# Exploring a minibinder interface on a bacterial DUF2989 protein

Our target is a bacterial DUF2989 domain-containing protein: MSLVKPFGYSFFLALPLVLSGCDSGFDLFGFGSRSVKSICKNNPELCEDLNRDGWCKKERNGVIISRFNEMNEASEINQYQLIKNYRDYNFCIELAASIEPKYDKSRKTQRVIGLLTSLEELERLEAETKESNYPFLSMYHWTQFRDQAAGERFLALEGTDQLNHPDLQWTLAIYYSGKDAKKTINILQNSFKLFGEEETIPAKYAEAITSQYMTLKDYRHAYLWAQVAALFEDHSKQDYSGLNHKLKLSEEQQKVLKEEAGIIFKQIEKRQYRL

We start from this 94-residue minibinder: FFFFFFFINDDVTEEERREQLKQLKRMLKRMMKILRNYRRPIFDDEDDQELYYRLIRKFAKKFRRFFEAAGLDDEDKEELEEMLRDILHRARQS

Structure prediction before any mutation:
Amino acid sequence: MSLVKPFGYSFFLALPLVLSGCDSGFDLFGFGSRSVKSICKNNPELCEDLNRDGWCKKERNGVIISRFNEMNEASEINQYQLIKNYRDYNFCIELAASIEPKYDKSRKTQRVIGLLTSLEELERLEAETKESNYPFLSMYHWTQFRDQAAGERFLALEGTDQLNHPDLQWTLAIYYSGKDAKKTINILQNSFKLFGEEETIPAKYAEAITSQYMTLKDYRHAYLWAQVAALFEDHSKQDYSGLNHKLKLSEEQQKVLKEEAGIIFKQIEKRQYRL
Amino acid sequence: FFFFFFFINDDVTEEERREQLKQLKRMLKRMMKILRNYRRPIFDDEDDQELYYRLIRKFAKKFRRFFEAAGLDDEDKEELEEMLRDILHRARQS
Repeated sequence: MSLVKPFGYSFFLALPLVLSGCDSGFDLFGFGSRSVKSICKNNPELCEDLNRDGWCKKERNGVIISRFNEMNEASEINQYQLIKNYRDYNFCIELAASIEPKYDKSRKTQRVIGLLTSLEELERLEAETKESNYPFLSMYHWTQFRDQAAGERFLALEGTDQLNHPDLQWTLAIYYSGKDAKKTINILQNSFKLFGEEETIPAKYAEAITSQYMTLKDYRHAYLWAQVAALFEDHSKQDYSGLNHKLKLSEEQQKVLKEEAGIIFKQIEKRQYRL
Repeated sequence: FFFFFFFINDDVTEEERREQLKQLKRMLKRMMKILRNYRRPIFDDEDDQELYYRLIRKFAKKFRRFFEAAGLDDEDKEELEEMLRDILHRARQS
């Protein structure tokens, strides 16, 4: 929850406009660090089995806050967030544990303790959530462990609002990509409006649309979406030079398609792109 | 351990198999490095020895879960099992 109750509402009117991205109330102006100190003081068991040596501080803080949230409400939303935070911490503390501290044996021990905590807590959370119908958890089990029963539960929600999130649509698109290219394109195109206003939209959606049009041998739309993908900062720079050869486009035709791609890209940026 | 796995297609392409093998090898190499870093303290302190054995058990359990989920052929499976056995053997002797 990113809503803050200040003294006086004029300050809040300015602050909510800045904070309109509300999906994570975590550490917007450094307040998370103060919150972590209070959490650990009042609930030392949430903090004492993590490293204390300053490594992985961001990831450690995320774990502590999400542990606190799970303690207060053991919802599937909070369990999924804690899984993600433990995975981030596990990655960081594993790297830290692989580095020999020159002057402090206790730092080595604390890092091993933190690494063990993350492994044991992920094991617990994965066991507790194995049968979940919450689509982020069923997706997690399906995609990370090849859990076919979880995949069946996920797919049973197709066509419902419960899958209205870009990550869930991406998973659905990957499932259909070798089965139905036209459906895959439709899923990917409808994903762009689902990104939050402040989220960075990754190029991979446009790149996957390009790839699906190539599979259909629809080279005009493949060229168009390759141009859309190229406008994203993180595009993969895949070589589509053979596409121009297949299409035999004049310079004027290329200009028209590049202009159309620019229009589509601007609509995507504004979350206004609709089929 | 860091997870890049995405296991939803029934047919595993050669590229997907190669990436899965790469990630599993990275897990094993990372664990070997961690075990080397903590070898001396563990042998000198009973409480540290218990942490070390717990880490080995949890690593082995986690690795095998990903190993079983991956769509590896028999040759790659044998290679990874040999690497894991070697790591566990060295960890027990050192």

The site is mostly helical. The binder's first helix lies against target Glu94, Ala97 and Ser98. Its second follows a hydrophobic strip, target Val112, Ile113, Leu115, Leu116 and Leu119, bordered by charged residues. Its phenylalanine-rich N-terminal loop reaches target Phe91 and the stretch from Trp142 to Arg146.

Every structure and binding effect we discuss is computed, not measured. At each step, a script makes several swaps in the best design so far, which we call the parent sequence.

## 1. F6I, N37T, L55M

This trio is a large predicted loss for binding. In the parent sequence, binder Phe6 rests on target Thr143 and Ile174, binder Asn37 hydrogen-bonds to the backbone of target Ala97 and Ser98, and binder Leu55 meets target Leu115 and Leu116. The variant cannot be placed reliably, so we cannot tell what gives way.

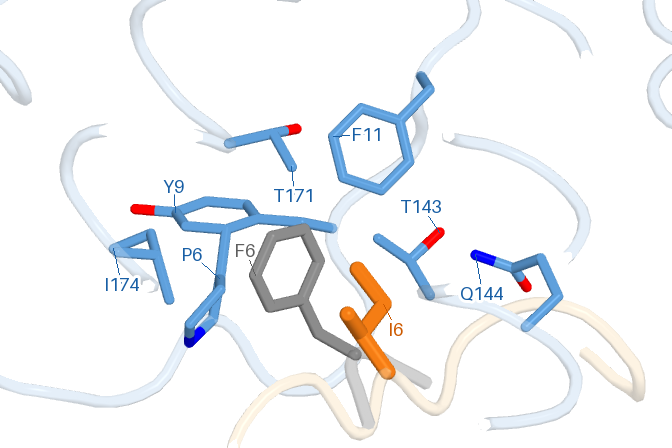
F6I near target Thr143 and Ile174, with the old side chain gray, the new one orange and target residues blue. These views use one predicted model apiece and draw its polar contacts as dashes; the text counts only contacts that most of the models share.

## 2. F6L, F7M, R54Q, F66H

This mutant is expected to bind about as well as the parent sequence, which we keep. In the binder loop, Leu6 loses target Ile174, and Met7 loses the backbone hydrogen bond to target Thr143. Binder Gln54, being uncharged, gives up the salt bridge to target Glu120. Binder His66 stays against target Phe145 and adds a hydrogen bond to the neighbouring Gln144 backbone, which may compensate.

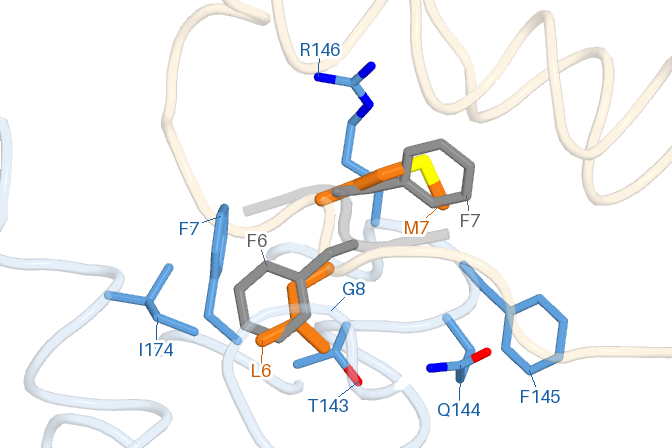
F7M and F6L beside target Thr143, Gln144, Arg146 and Ile174.

## 3. I8F, N9D, D48W

Computed against the parent sequence, the outcome is strongly negative for binding. Binder Ile8 nestles among target Trp142, Thr143, Ile174 and Tyr175, whereas its replacement only grazes target Arg146. Binder Asp9 loses a backbone hydrogen bond to that arginine. On the second helix, Trp48 trades a salt bridge with target Lys105 for contact with target Lys108, Thr109 and Val112. Either new ring may be too bulky.

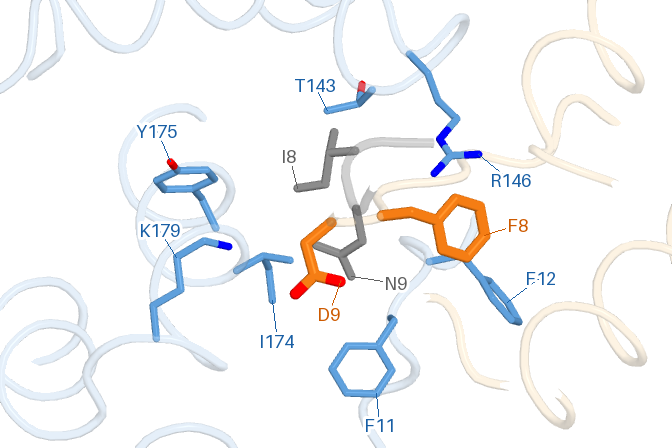
I8F and N9D near target Thr143, Arg146, Tyr175 and Lys179.

## 4. F3W, F5H, L51V, R54Q

Predicted affinity following these swaps turns out lower. The binder shifts, and its Trp3 settles against target Arg87, Asn90 and Leu122, but its His5 loses a backbone hydrogen bond to target Gln144. Binder Val51 keeps target Ile113 while losing Val112 and Leu116, and binder Gln54 again lacks the salt bridge. Step 2 tolerates R54Q, so thinner coverage of the strip is a plausible contributor.

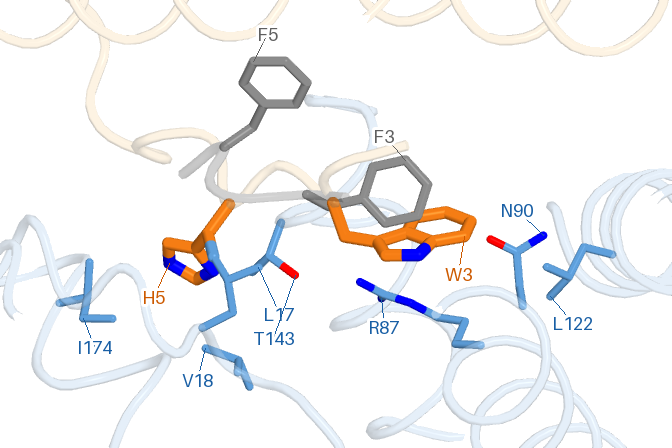
F5H and F3W near target Arg87, Asn90 and Thr143, with the old binder overlaid on the new pose.

## 5. F1Y, F2L, F3Y, R54P

Together these are a heavy loss for modelled binding. No dependable arrangement emerges to compare with the parent sequence, where binder Phe1 and Phe2 touch target Glu94 and Phe91, and binder Phe3 is peripheral. Proline cannot reproduce binder Arg54's salt bridge and may disrupt the second helix, though the loop swaps could also matter.

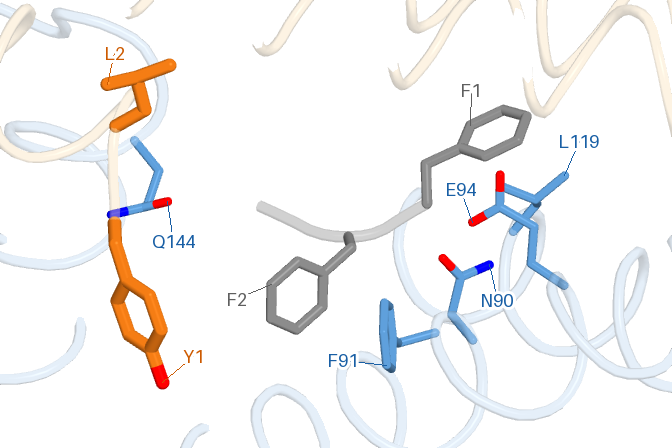
F1Y and F2L near target Asn90, Phe91 and Glu94, with the variant overlaid on the earlier pose.

## 6. N37L, L51K, R54I, K61S

This mutant is predicted to bind far less avidly than the parent sequence. Binder Leu37 cannot make asparagine's side-chain hydrogen bonds. Binder Lys51 brings a charge to the hydrophobic strip and retains only target Leu116, while binder Ile54 and Ser61 surrender salt bridges to target Glu120 and Glu123. Packing and charge pairing probably suffer together.

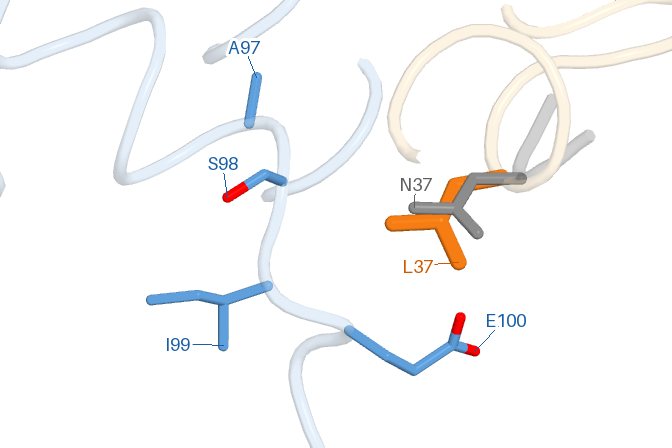
N37L beside target Ala97, Ser98 and Glu100.

## 7. F7Y, R30K, A69Q

Against the parent sequence, the computed outcome is negative for binding. Binder Tyr7 leaves target Thr143, Gln144 and Arg146 for target Phe12. Binder Lys30 gains a salt bridge to target Glu94 but loses target Leu95, and binder Gln69 loses target Phe145. Binder Lys33 and Ile34 also leave target Ser98, so a loosened first helix may outweigh the new charge pair.

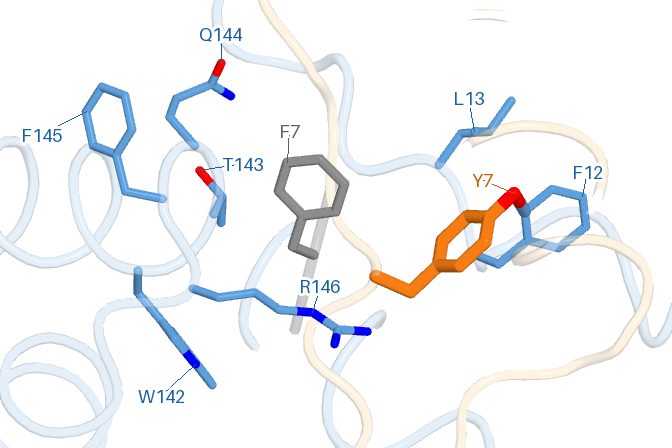
F7Y among target Phe12, Thr143, Gln144 and Arg146.

## 8. F2Y, F6V, I8P, P41V

Predicted affinity following these swaps turns out higher, and this becomes the parent sequence. Binder Tyr2 keeps target Phe91 and adds target Arg87. Binder Val6 and Pro8 let go of target Thr143 and Ile174 and lean on target Arg146, with the proline still touching target Trp142. On the first helix, Val41 reaches target Lys108 as well as Lys105.

Meanwhile, binder Ile34 and Phe59 both gain target Leu115. Fuller burial of that leucine may help, but no single swap can take the credit.

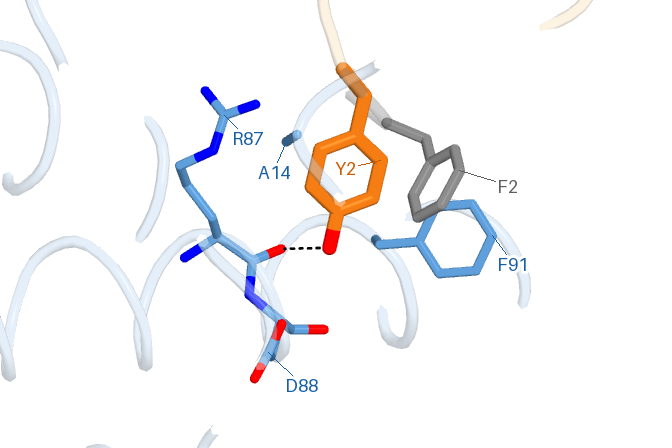
F2Y beside target Arg87, Asp88 and Phe91.

## 9. N37K, F43E, A69D

This set is a large predicted loss for binding. Binder Lys37 touches target Ser98 without the former hydrogen bond. Binder Glu43, at a previously unengaged loop position, pairs with target Lys105 and Lys108, and binder Asp69 adds target Arg146. Yet the binder shifts, and its Ile34 loses target Glu94 and Ala97. The new salt bridges apparently cannot repay the disturbed fit.

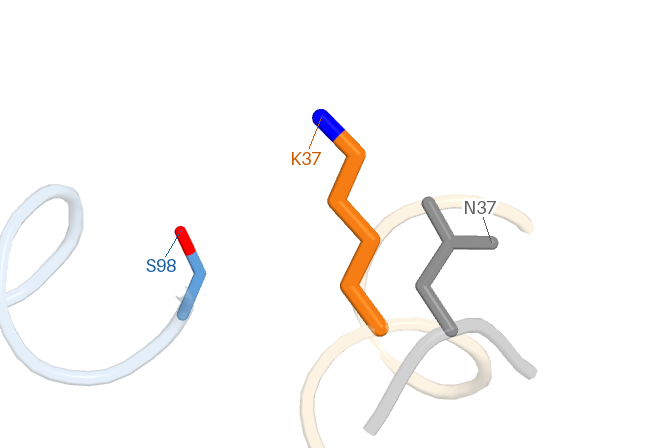
N37K beside target Ser98, with the old binder overlaid on the new pose.

## 10. Y2F, F4Y, K33Q, R54Q

This mutant is expected to bind less avidly than the parent sequence. Back to phenylalanine, binder residue 2 loses target Arg87 and Phe91, while binder Tyr4 remains peripheral. Binder Gln33 slips away from target Ser98, and binder Gln54 forfeits the bridge to target Glu120. Several small losses may be adding up.

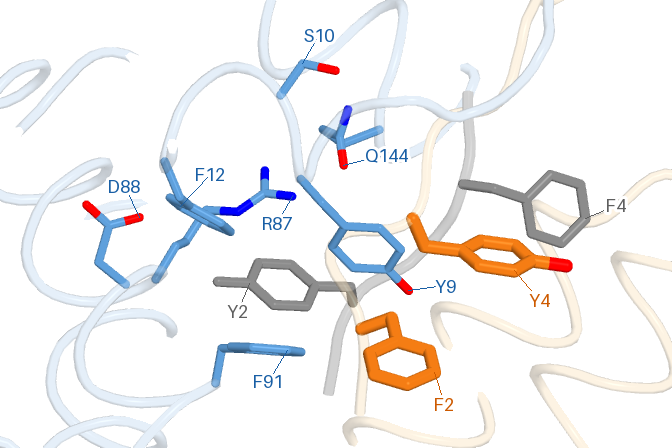
Y2F and F4Y near target Arg87, Phe91 and Gln144.

## 11. V6I, I34A, F59Y

The computed outcome is roughly flat for binding, so the parent sequence stays. Binder Ile6 leaves target Arg146, and the small Ala34 loses isoleucine's hold on target Glu94, Ala97, Ser98 and Leu115. In a shifted pose, however, binder Tyr38 moves onto much of that patch, and binder Tyr59 hydrogen-bonds to target Glu94 while staying on target Leu115 and Leu119. This looks like compensation.

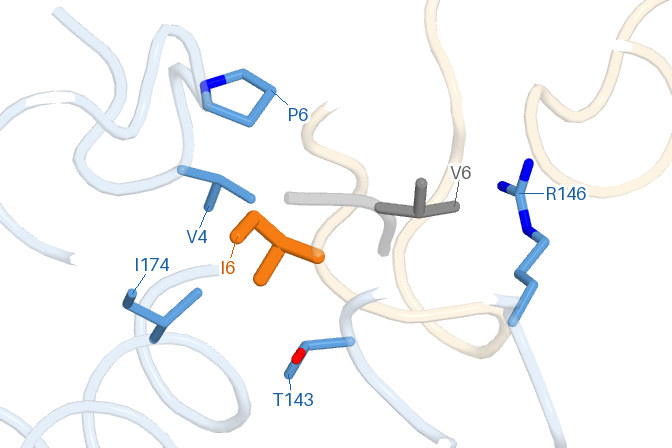
V6I near target Thr143, Arg146 and Ile174.

## 12. F7Y, L51Y, R54K

Modelled affinity after these swaps turns out much lower. Binder Lys54 preserves the bridge to target Glu120, but binder Tyr7 loses target Arg146 and Ile174, and binder Tyr51 loses target Leu116. The pose moves, separating binder Asp45 and Asp48 from target Lys105. The tyrosines seem likelier causes than the lysine.

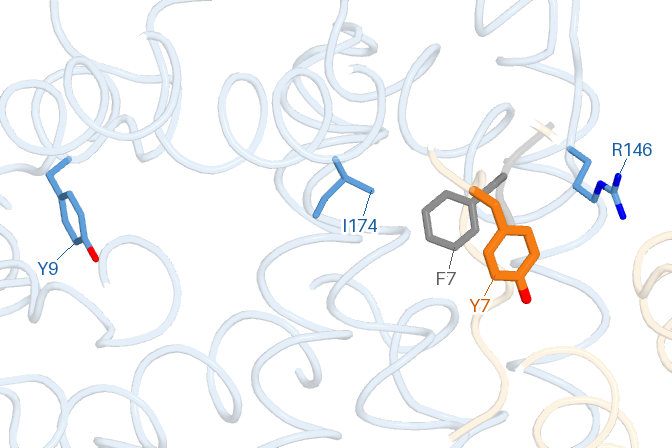
F7Y near target Tyr9, Arg146 and Ile174.

## 13. M31I, N37S, G71Q

This trio is a predicted gain for binding, and we carry it forward as the parent sequence. Binder Ser37 hydrogen-bonds to target Lys108 instead of the target Ser98 backbone; a small hydroxyl is a reasonable partner for lysine. Binder Gln71 lays a side chain against target Arg146, which glycine hardly reaches, and binder Phe66 regains target Phe145. Binder residue 31 has no lasting target contact before or after, so contacts cannot explain any part it plays.

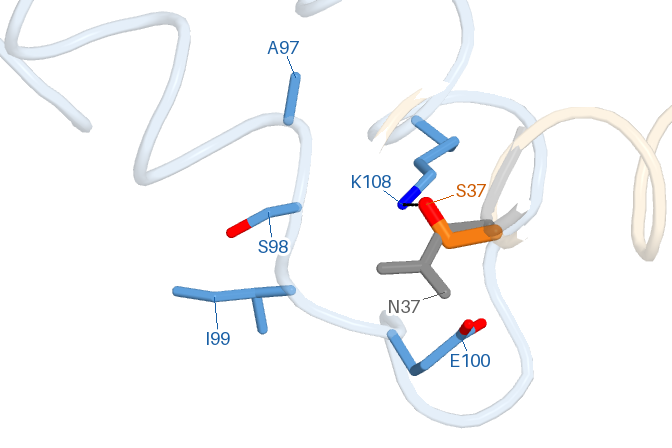
N37S among target Ser98, Glu100 and Lys108.

## 14. F4A, F7T, L55F, F59W

This mutant is predicted to bind far less avidly than the parent sequence, and its placement is uncertain. Before the swaps, binder Phe4 is peripheral, binder Phe7 touches target Ile174, and binder Leu55 and Phe59 share target Leu115. Enlarging both helix residues may overcrowd the strip, while threonine offers the loop less hydrophobic surface.

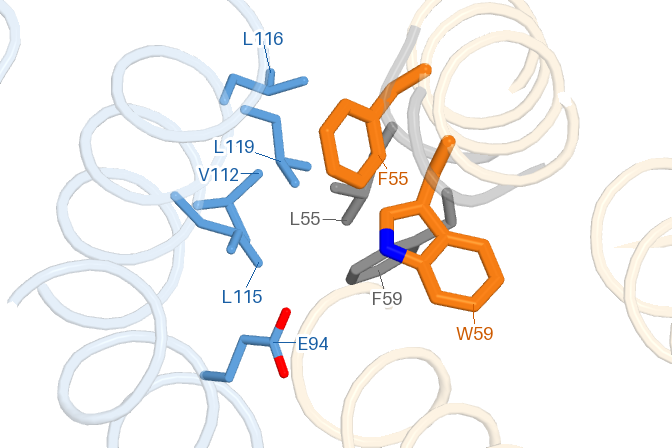
L55F and F59W near target Leu115, Leu116 and Leu119, with the variant overlaid on the earlier pose.

## 15. P8Y, Y38F, L51N, F59L

Computed against the parent sequence, the outcome is sharply negative for binding, with no trustworthy complex to inspect. Beforehand, binder Pro8 meets target Trp142, binder Tyr38 meets target Lys108 and Val112, and binder Leu51 and Phe59 cover the strip. A polar asparagine facing target Ile113 and Leu116 is one plausible cause.

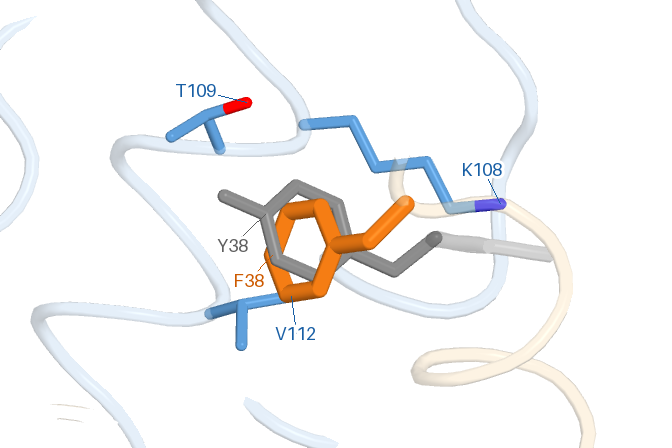
Y38F beside target Lys108, Thr109 and Val112.

## 16. S37R, Y38N, R40V, F59R

Predicted affinity following these swaps turns out far lower, and the binder finds no convincing position. Binder Ser37 and Tyr38, both partners of target Lys108, are replaced, and binder Val40 cannot keep arginine's salt bridge to target Glu100. Binder Arg59 would put a charge against target Leu115 and Leu119, which is probably costly.

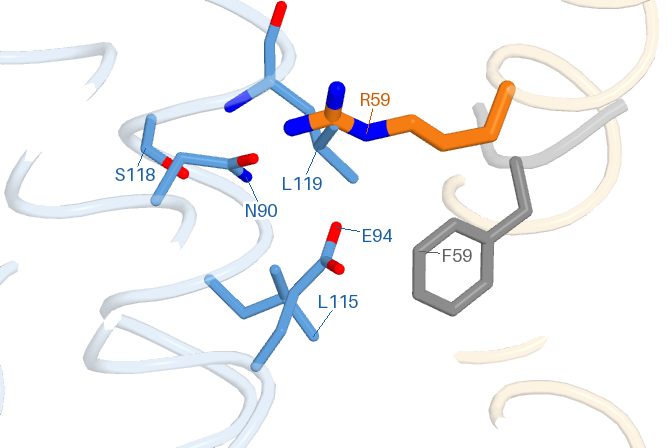
F59R near target Glu94, Leu115 and Leu119, with the variant overlaid on the earlier pose.

## 17. R30M, Y38F, D48L

These swaps are predicted to be about binding-neutral, and we leave them behind. Binder Met30 moves from target Leu95 to Glu94. Binder Phe38 keeps target Val112 and exchanges target Lys108 for Thr109. Binder Leu48 rests on that threonine, giving up a hydrogen bond to it and the bridge to target Lys105. In this combination, neither the tyrosine hydroxyl nor the aspartate charge appears essential.

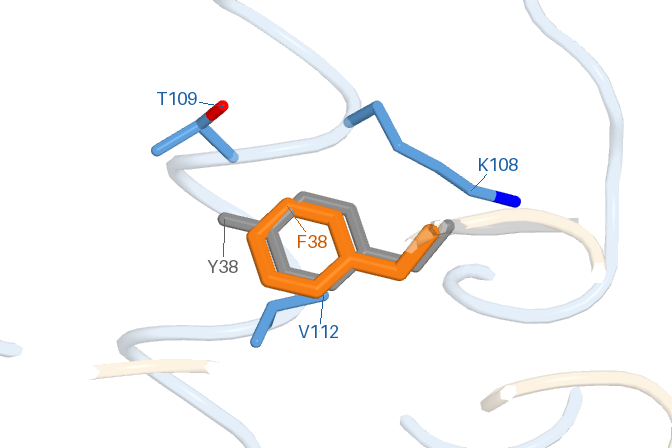
Y38F with target Lys108, Thr109 and Val112.

## What this target wants from a binder

The best design comes from step 13. It carries F2Y, F6V, I8P, M31I, N37S, P41V and G71Q, has a confidently modelled interface, and is predicted to bind better than the starting design.

Here is its sequence: FYFFFVFPNDDVTEEERREQLKQLKRMLKRIMKILRSYRRVIFDDEDDQELYYRLIRKFAKKFRRFFEAAQLDDEDKEELEEMLRDILHRARQS

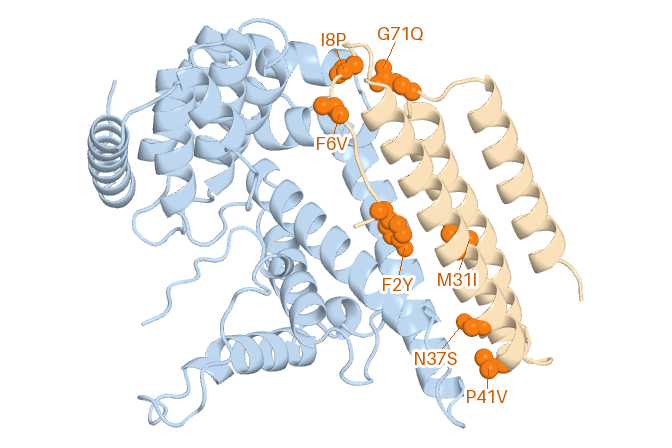
The whole final complex, with the target pale blue, the binder pale orange and side chains that differ from the start as orange spheres.

Because swaps always come in groups, our lessons about single positions are inferences. At the centre, the predictions favor fitted hydrophobic side chains: binder Leu51, Leu55 and Phe59 over target Ile113, Leu115, Leu116 and Leu119, supported by binder Ile34 and an aromatic ring at 38. Tyrosine at 59 is tolerated alongside alanine at 34.

Around that core, they favor complementary charges. Binder Arg40, Arg54, Lys58, Lys61, Lys62 and Arg65 face target glutamates, and binder Asp45 and Asp48 face target Lys105, although the bridges from 48 and 54 can be spared in some combinations. At the edges, the favored design has a small hydrogen-bonding residue at 37, valine at 41, tyrosine at 2 and compact residues at 6 and 8. Binder Phe7 rests on target Ile174, while binder Phe66, Ala69 and Gln71 cover target Phe145 and Arg146.

The predictions disfavor combinations that replace binder Leu51, put charge or much extra bulk on the hydrophobic strip, place tyrosine at 7 or introduce proline into the second helix. They also favor preserving the existing fit over adding salt bridges at its expense.